# Reshaping a nanobody against a tail fiber protein

The surface this nanobody covers on its target, a tail fiber protein, is built largely from β-strands. It offers exposed backbone for hydrogen bonding and nonpolar side chains for packing.

Target sequence: MAEYGISTWDANGKYNNYGIKPSVVVGMFSLSTGQVSGSYTFNVPSGYKLSYAISLDEGSSAGDRRKITISGNKITISNAGSSIGADIWPTTKCDVVVFLETA

Starting nanobody: DVQLVESGGGLVQPGGSLRLSCAASGFTFSDYNMGWFRQAPGKEREFIGAISRSGRIAFYAVSEWGRFTISRDNSKNTLYLQMNSLRPEDTAVYYCAATTSPNFFSEEYYDYWGQGTLVTVSS

The two are predicted to dock like this:
């Protein structure tokens, strides 16, 4: 398995990767403006768990917010309405990188 | 016509730094994920790192972690690679590449390639 160092920045452009160690990237996907549904399945070896990093494009969100939920080997996108919180994002066009962490 | 043109290569001493640029034209730059690859003499081309369309996520081959920084300026249609603490083993032709694929880490997913710029690290 190939490991990668990962750098991320928040929506204000500030670097926020202060705890992410080099990780095995297992997949990537893109979400469209306004998208509030999706399901993505990955291979997760024993002793590991999924994690993700998100890259928001510039531009408008479209109404509701989206929640990214990890359950086992699956990442699910759902409609979060006007909610704010962990793993809840504006529906801005974005890329999502999925990687493994030790469980 | 799509063009990717690398520049900034040259001769540098060990421990030195170099900043490569990749000027893009002929496509909507901000719709593409961008990658950096290199090919040392007698070796296969290898992935160095990549950066998302917005520039908010970058990732790097672990051997380069901490020494190299990828960035992009979508207003200038330009991709950058800052290389620090250079070693003779970094001697290679460096290529930028562009893809709309969600898979950034293998060269087979990249649609467009630059011609390369030579970096030589030697005393």
């Amino acid at each position: 398995m190939a490991e990668y160092g990962i750098s991320t920045w928040d929506a204000n452009g500030k670097y926020n990767n202060y705890g992410i160690k080099p990780s095995v990237v297992v997949g990537m996907f893109s979400l469209s403006t306004g998208q509030v549904s999706g399901s993505y399945t990955f291979n997760v070896p024993s002793g590991y768990k999924l994690s993700y990093a998100i890259s928001l494009d510039e531009g408008s969100s479209a109404g509701d917010r989206r929640k990214i939920t990890i359950s086992g080997n699956k990442i699910t996108i759902s409609n979060a309405g006007s909610s704010i919180g962990a793993d809840i994002w504006p529906t801005t066009k974005c890329d999502v990188v999925v990687f493994l962490e030790t469980a | 016509d799509v063009q990717l043109v690398e520049s900034g290569g040259g001769l540098v001493q060990p421990g030195g730094s170099l900043r490569l640029s990749c000027a893009a034209s002929g496509f909507t730059f901000s719709d593409y994920n961008m990658g950096w690859f290199r090919q040392a003499p007698g070796k296969e081309r290898e992935f160095i790192g990549a950066i998302s369309r917005s520039g908010r996520i970058a990732f790097y081959a672990v051997s380069e972690w901490g020494r190299f920084t990828i960035s992009r300026d979508n207003s200038k249609n330009t991709l950058y690679l800052q290389m620090n603490s250079l070693r003779p083993e970094d001697t290679a032709v460096y290529y930028c590449a562009a893809t709309t694929s969600p898979n950034f880490f293998s060269e087979e997913y990249y649609d467009y390639w630059g011609q390369g710029t030579l970096v030589t690290v030697s005393s």

All structures and binding effects here come from computation, not measurement. Numbering is sequential along each chain and follows no antibody scheme. Residues belong to the nanobody unless assigned to the target.

At the start, Arg56, Ala58 and Tyr60 pair their backbones with target Trp9, Ser7 and Gly5, respectively. Framework residues Phe47, Val62 and Trp65 pack nearby, while Phe104 and Phe105 of CDR3 rest on target Met28 and Tyr4. Each mutant is made from, and compared with, the baseline: the best design so far.

## CDR2 along the target's strand

The combination p.Ile57Tyr, p.Phe59Tyr and p.Asn103Leu is evaluated for its effect on binding, and the prediction is unfavorable. In the baseline, Ile57 lies against target Thr8 and Val97, Phe59 lies against target Ile6 and Met28, and Asn103 has no consistent partner. The mutant cannot be placed reliably, so its contacts are unknown. The tyrosines may bring unwelcome bulk or polarity to mostly nonpolar sites.

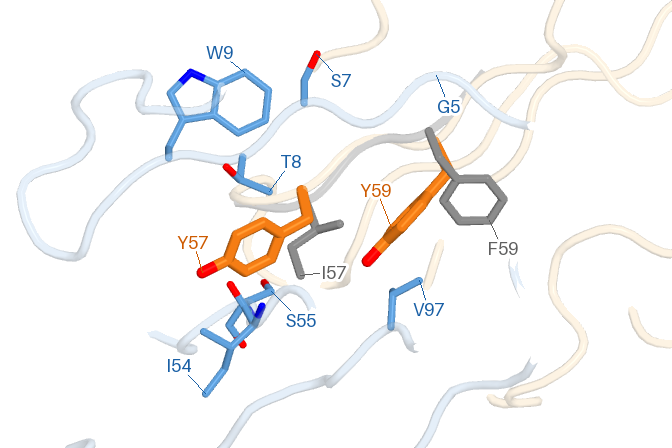
The p.Ile57Tyr and p.Phe59Tyr changes overlaid on the baseline pose near target Ser7, Thr8 and Val97, with old side chains gray, new ones orange and target residues blue. Dashes in these pictures mark polar contacts in a single prediction; only those that persist from model to model count as bonds in the text.

Binding-wise, the p.Arg53Tyr, p.Arg56Leu and p.Phe59Lys mutant is predicted to be impaired. Arg53 only grazes the target, but Arg56 hydrogen-bonds to the backbone of target Asp10 and Ala11. No dependable complex emerges for the mutant. A leucine side chain cannot donate hydrogen bonds, and lysine would put a charge where Phe59 meets nonpolar groups, so either could contribute.

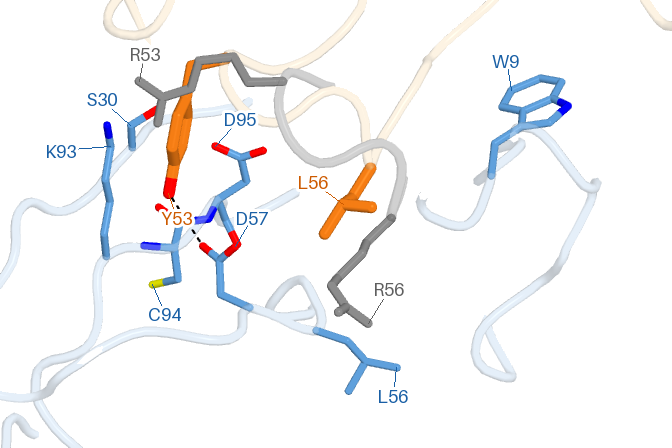
The p.Arg56Leu and p.Arg53Tyr changes with target Trp9, Ser30, Asp57 and Asp95.

Status of p.Ser52Ala, p.Ser54Glu and p.Phe59His: predicted affinity diminished versus the baseline. Beforehand, Ser52 brushes target Asp95 and Ser54 makes no lasting contact; afterward, the binding mode is uncertain. Glutamate might be repelled by that aspartate, and histidine is more polar than phenylalanine. Replacing Phe59 is common to the losses so far, though always alongside other changes.

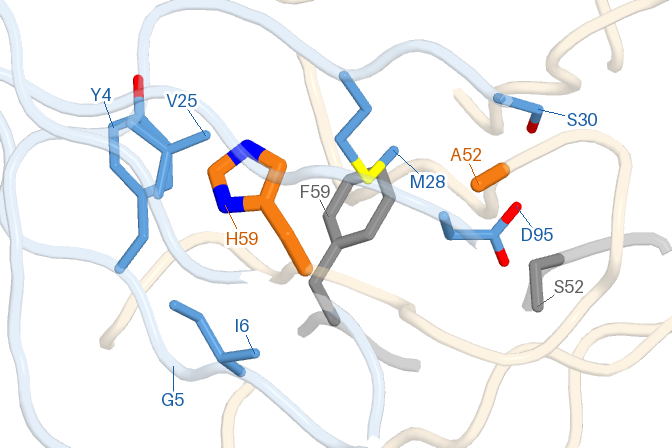
The p.Phe59His and p.Ser52Ala changes with target Ile6, Met28 and Asp95.

Put simply, p.Arg53Lys with p.Phe104Leu is expected to make the nanobody stick about as tightly as before. Lys53 keeps the positive charge and packs against target Ser30, which arginine only skims. Leu104 takes over the contact with target Met28, suggesting that an aromatic ring is dispensable there. The starting design remains the baseline.

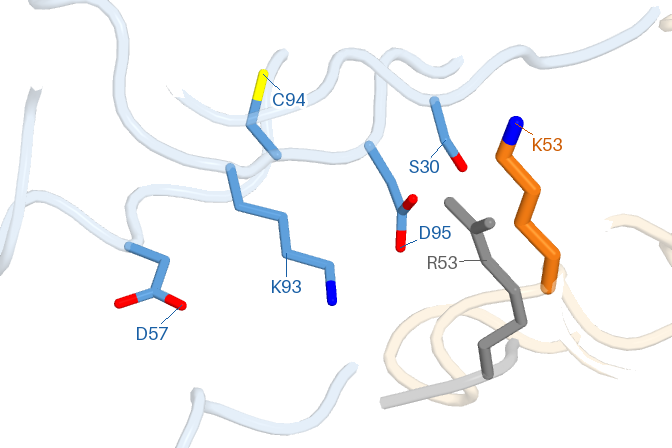
The p.Arg53Lys change with target Ser30, Lys93 and Asp95.

## Around target Ser7 and Trp9

For p.Ser54Arg, p.Gly55Phe and p.Ala58Phe, the computed effect on binding is unfavorable. All three enlarge small residues: Ser54 has no steady partner, Gly55 lightly touches target Trp9, and Ala58 packs against that ring while pairing with target Ser7. The mutant has no trustworthy placement, but the added bulk could hold the two backbones apart.

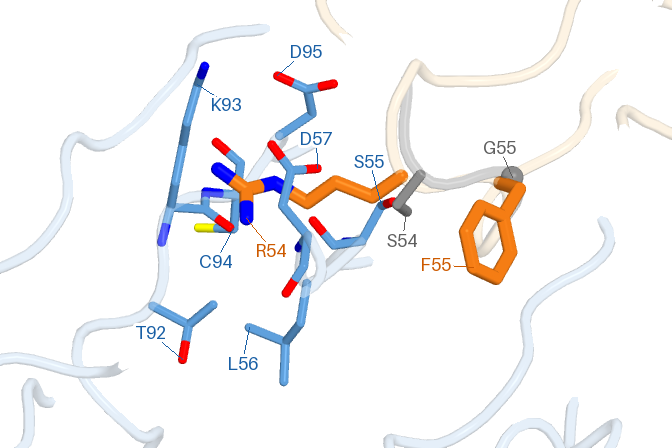
The p.Ser54Arg and p.Gly55Phe changes overlaid on the baseline pose near target Asp57, Lys93 and Asp95.

In modelled binding, the p.Ala58Leu and p.Asn103Phe mutant is impaired. Its contacts cannot be established. Since Asn103 has no regular contact to lose, suspicion falls on position 58, where leucine may not fit the space that alanine's methyl group occupies beside target Trp9.

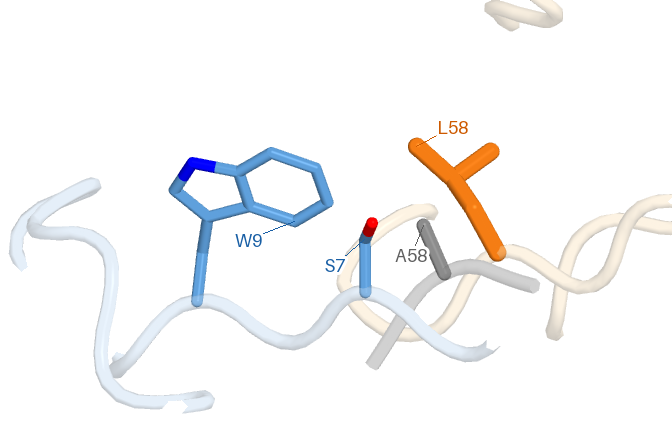
The p.Ala58Leu change with target Ser7 and Trp9.

With p.Gly55Ala and p.Ala58Val, predicted affinity falls below the baseline's. Both are modest enlargements next to target Trp9, yet the mutant finds no convincing position. Alanine restricts the backbone angles open to glycine, and valine branches close to the paired backbone. Either could disturb a snug fit.

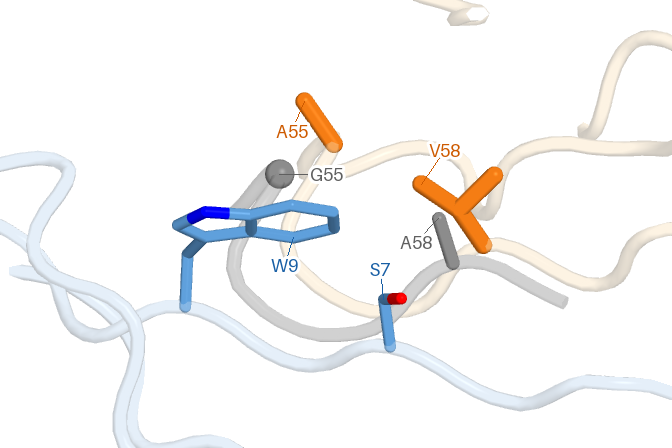
The p.Ala58Val and p.Gly55Ala changes with target Ser7 and Trp9.

## The CDR2 turn and CDR3

Together, p.Ser54His, p.Asn103Arg and p.Phe105Ile are predicted to make the nanobody stick more tightly. Two previously unengaged positions now reach the target: His54 packs against target Lys93, Cys94 and Asp95, and Arg103 against target Phe42. Ile105 preserves the contact with target Tyr4. Histidine offers more surface than serine, and arginine's long side chain suits an aromatic neighbor, so a wider footprint plausibly explains the gain.

Elsewhere, Arg53 gains a hydrogen bond to target Ser32, and the Arg56 backbone gains one to target Asp95, although Arg56 also approaches the like charge of target Lys93. All three changes enter the baseline.

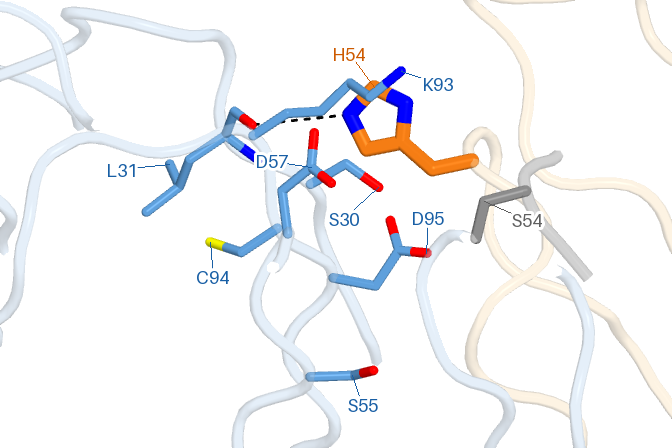
The p.Ser54His change with target Ser30, Lys93, Cys94 and Asp95.

When p.His54Gly, p.Arg56Gly and p.Pro102Asn are evaluated, the binding prediction is unfavorable. In the new baseline, Arg56 forms a salt bridge with target Asp57, while Pro102 pairs its backbone with target Met28 and nestles against target Tyr40 and Phe42. The mutant's arrangement is unresolved. The glycines remove the side chains behind that salt bridge and the His54 packing, and may also loosen the turn.

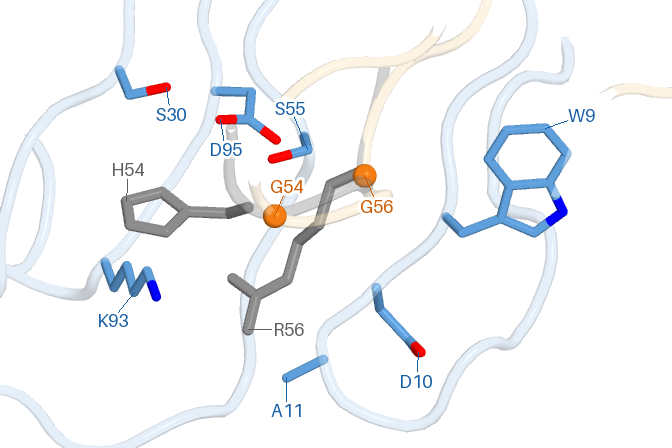
The p.Arg56Gly and p.His54Gly changes with target Trp9, Ala11, Lys93 and Asp95.

## Target Met28 and its surroundings

As for binding, the p.Ile51Phe and p.Phe59Asn mutant is predicted to be severely impaired. Ile51 scarcely reaches target Met28, whereas Phe59 covers target Ile6, Val25 and Met28. No reliable structure shows the new contacts, but small, polar asparagine seems a poor match for that hydrophobic patch. A ring at position 51 could also strain the nanobody's own packing.

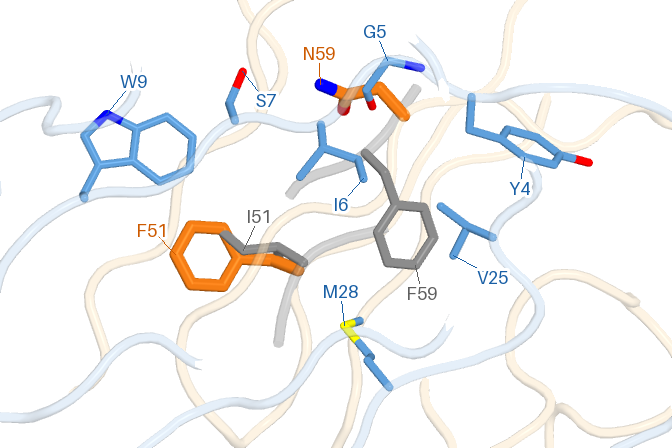
The p.Phe59Asn and p.Ile51Phe changes overlaid on the baseline pose near target Ile6, Val25 and Met28.

Status of p.His54Phe, p.Ala58Leu and p.Pro102Asp: computed affinity greatly diminished. With no secure placement, explanations must come from the baseline. Phenylalanine lacks histidine's polar atoms beside target Asp95, leucine again risks crowding target Trp9, and aspartate would set a charge against the rings of target Tyr40 and Phe42.

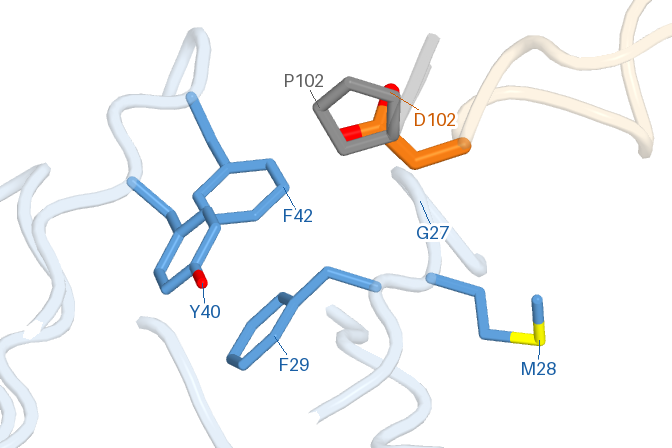
The p.Pro102Asp change with target Met28, Tyr40 and Phe42.

In short, p.Ile51Phe, p.Ile57Asp and p.Pro102Val are expected to make the nanobody hold far less tightly. Ile57 now sits against target Ser55, Asp95, Val96 and Val97. Although the mutant's contacts are unknown, aspartate there would trade nonpolar packing for a negative charge beside another. The larger residue at 51 and the loss of proline's rigidity may add to the cost.

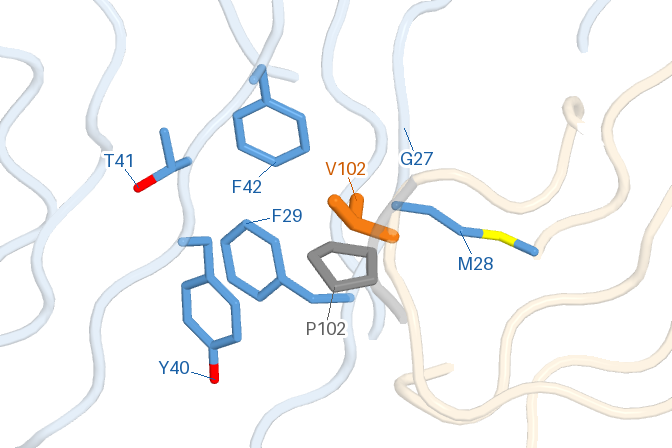
The p.Pro102Val change overlaid on the baseline pose near target Met28, Phe29, Tyr40 and Phe42.

The set p.Gly55Glu, p.Phe104Thr and p.Asp111Thr is assessed for binding, and the prediction is strongly favorable. Glu55, like the glycine, only brushes target Trp9 and Asp95. Thr104 keeps phenylalanine's contact with target Met28 but not target Gly27, and position 111 has no stable contact before or after. Arg56 gains packing against target Asp10. These small shifts do not explain so large a gain, but they show that position 55 need not be glycine. All three changes carry forward.

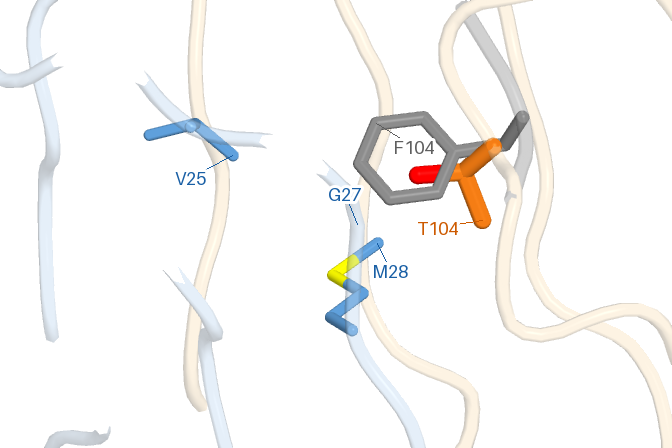
The p.Phe104Thr change with target Val25, Gly27 and Met28.

## The CDR3 and CDR2 edges of the site

Binding-wise, the p.Ser106Leu and p.Tyr109Gln mutant is predicted to be improved. Leu106 just reaches target Asn43, where serine has no steady contact, and neither residue at 109 engages the target consistently. Meanwhile, Arg103 loses a hydrogen bond to the backbone of target Thr41, and Ile105 loses its packing against target Val25. The contacts leave this gain unexplained. Both changes join the baseline.

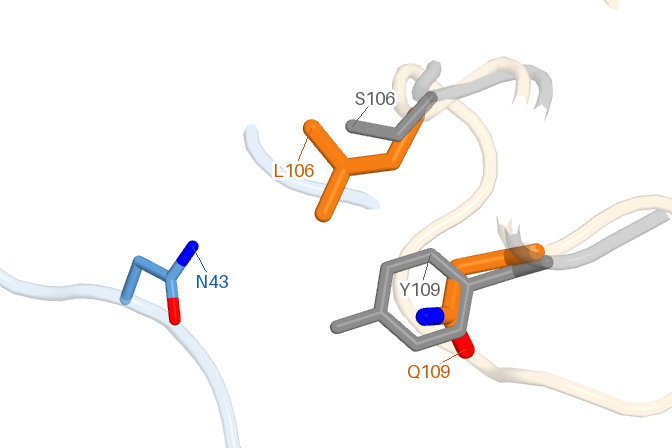
The p.Ser106Leu and p.Tyr109Gln changes with target Asn43.

After p.Arg53Lys, p.Pro102Val and p.Arg103Ser, modelled affinity is lower than the baseline's. Lys53 still meets target Ser30. Val102 retains proline's contacts and adds packing against target Met28 and Phe29, and Ile57 also gains target Met28. Ser103, however, gives up arginine's hold on target Thr41 and Phe42 and merely grazes target Val26. His54 loses a hydrogen bond to the backbone of target Leu31, and Ile105 loses target Val26. These losses, perhaps with a more flexible CDR3, appear to outweigh the added packing.

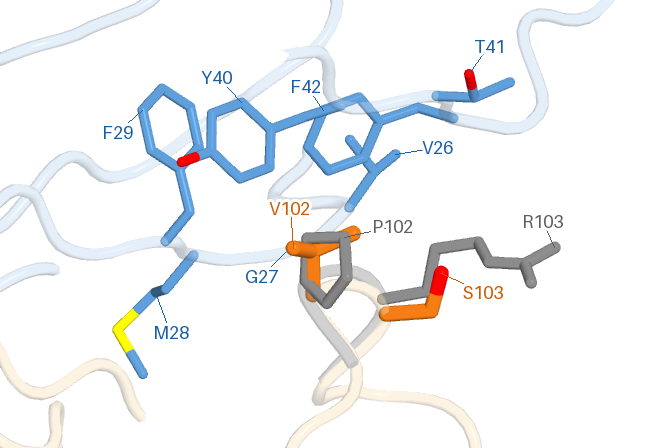
The p.Pro102Val and p.Arg103Ser changes with target Val26, Met28, Tyr40, Thr41 and Phe42.

Put simply, p.His54Gly, p.Arg103Gly and p.Thr104Ile are predicted to make the nanobody stick much less tightly. Baseline His54 packs against target Ser30, Lys93, Cys94 and Asp95 and bonds to target Leu31. Arg103 leans on target Thr41 and Phe42, while Thr104 only skims the surface. The mutant yields no credible complex, and stripping two well-engaged side chains is the likeliest cause.

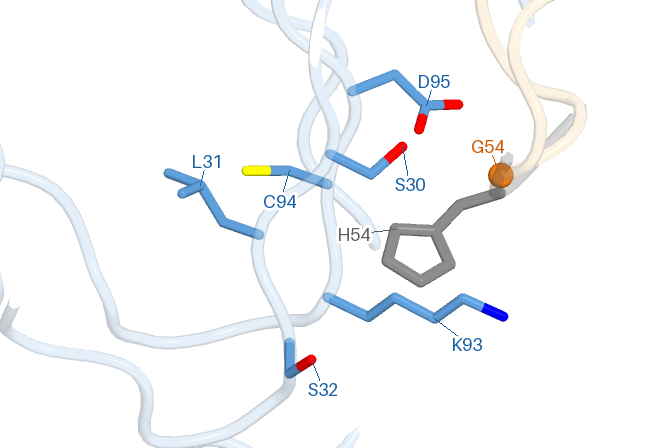
The p.His54Gly change with target Ser30, Leu31, Lys93 and Asp95.

## The interface as a whole

The best design overall carries p.Ser54His, p.Gly55Glu, p.Asn103Arg, p.Phe104Thr, p.Phe105Ile, p.Ser106Leu, p.Tyr109Gln and p.Asp111Thr. It is predicted to bind far better than the start, with a confidently modelled interface.

Final nanobody: DVQLVESGGGLVQPGGSLRLSCAASGFTFSDYNMGWFRQAPGKEREFIGAISRHERIAFYAVSEWGRFTISRDNSKNTLYLQMNSLRPEDTAVYYCAATTSPRTILEEQYTYWGQGTLVTVSS

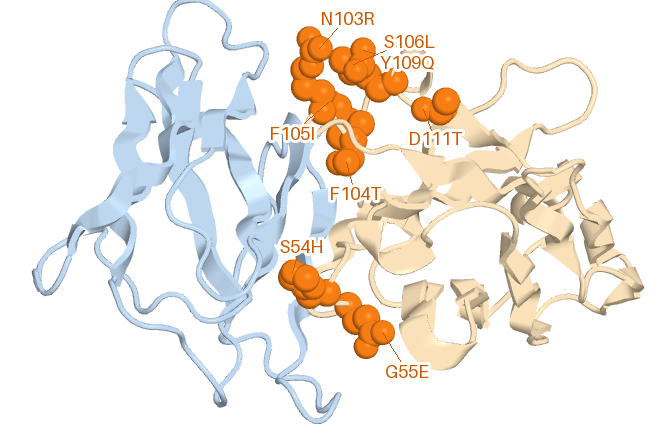
The whole final complex, with the target pale blue, the nanobody pale orange and side chains that differ from the start as orange spheres.

The predictions favor a binder that pairs the backbone of positions 56, 58 and 60 with the target's strand, keeping a small alanine at 58 beside target Trp9. Hydrophobic Ile57 and Phe59 cover target Val97 and the target's Ile6, Val25 and Met28 patch, supported by Phe47, Val62 and Trp65. In the CDR2 turn, the favored residues combine packing with polar bonds: Ser52 and His54 near target Asp95, and Arg56 reaching target Asp57. In CDR3, they are proline at 102 and a long arginine at 103 against target Phe42, with a hydrophobic residue at 105 on target Tyr4. Position 104 needs no ring.

The predictions argue against bulk at 58, polar or charged replacements at 57 and 59, and shortened side chains at 54, 56 and 103. Because every mutant combines changes, each of these preferences remains an inference.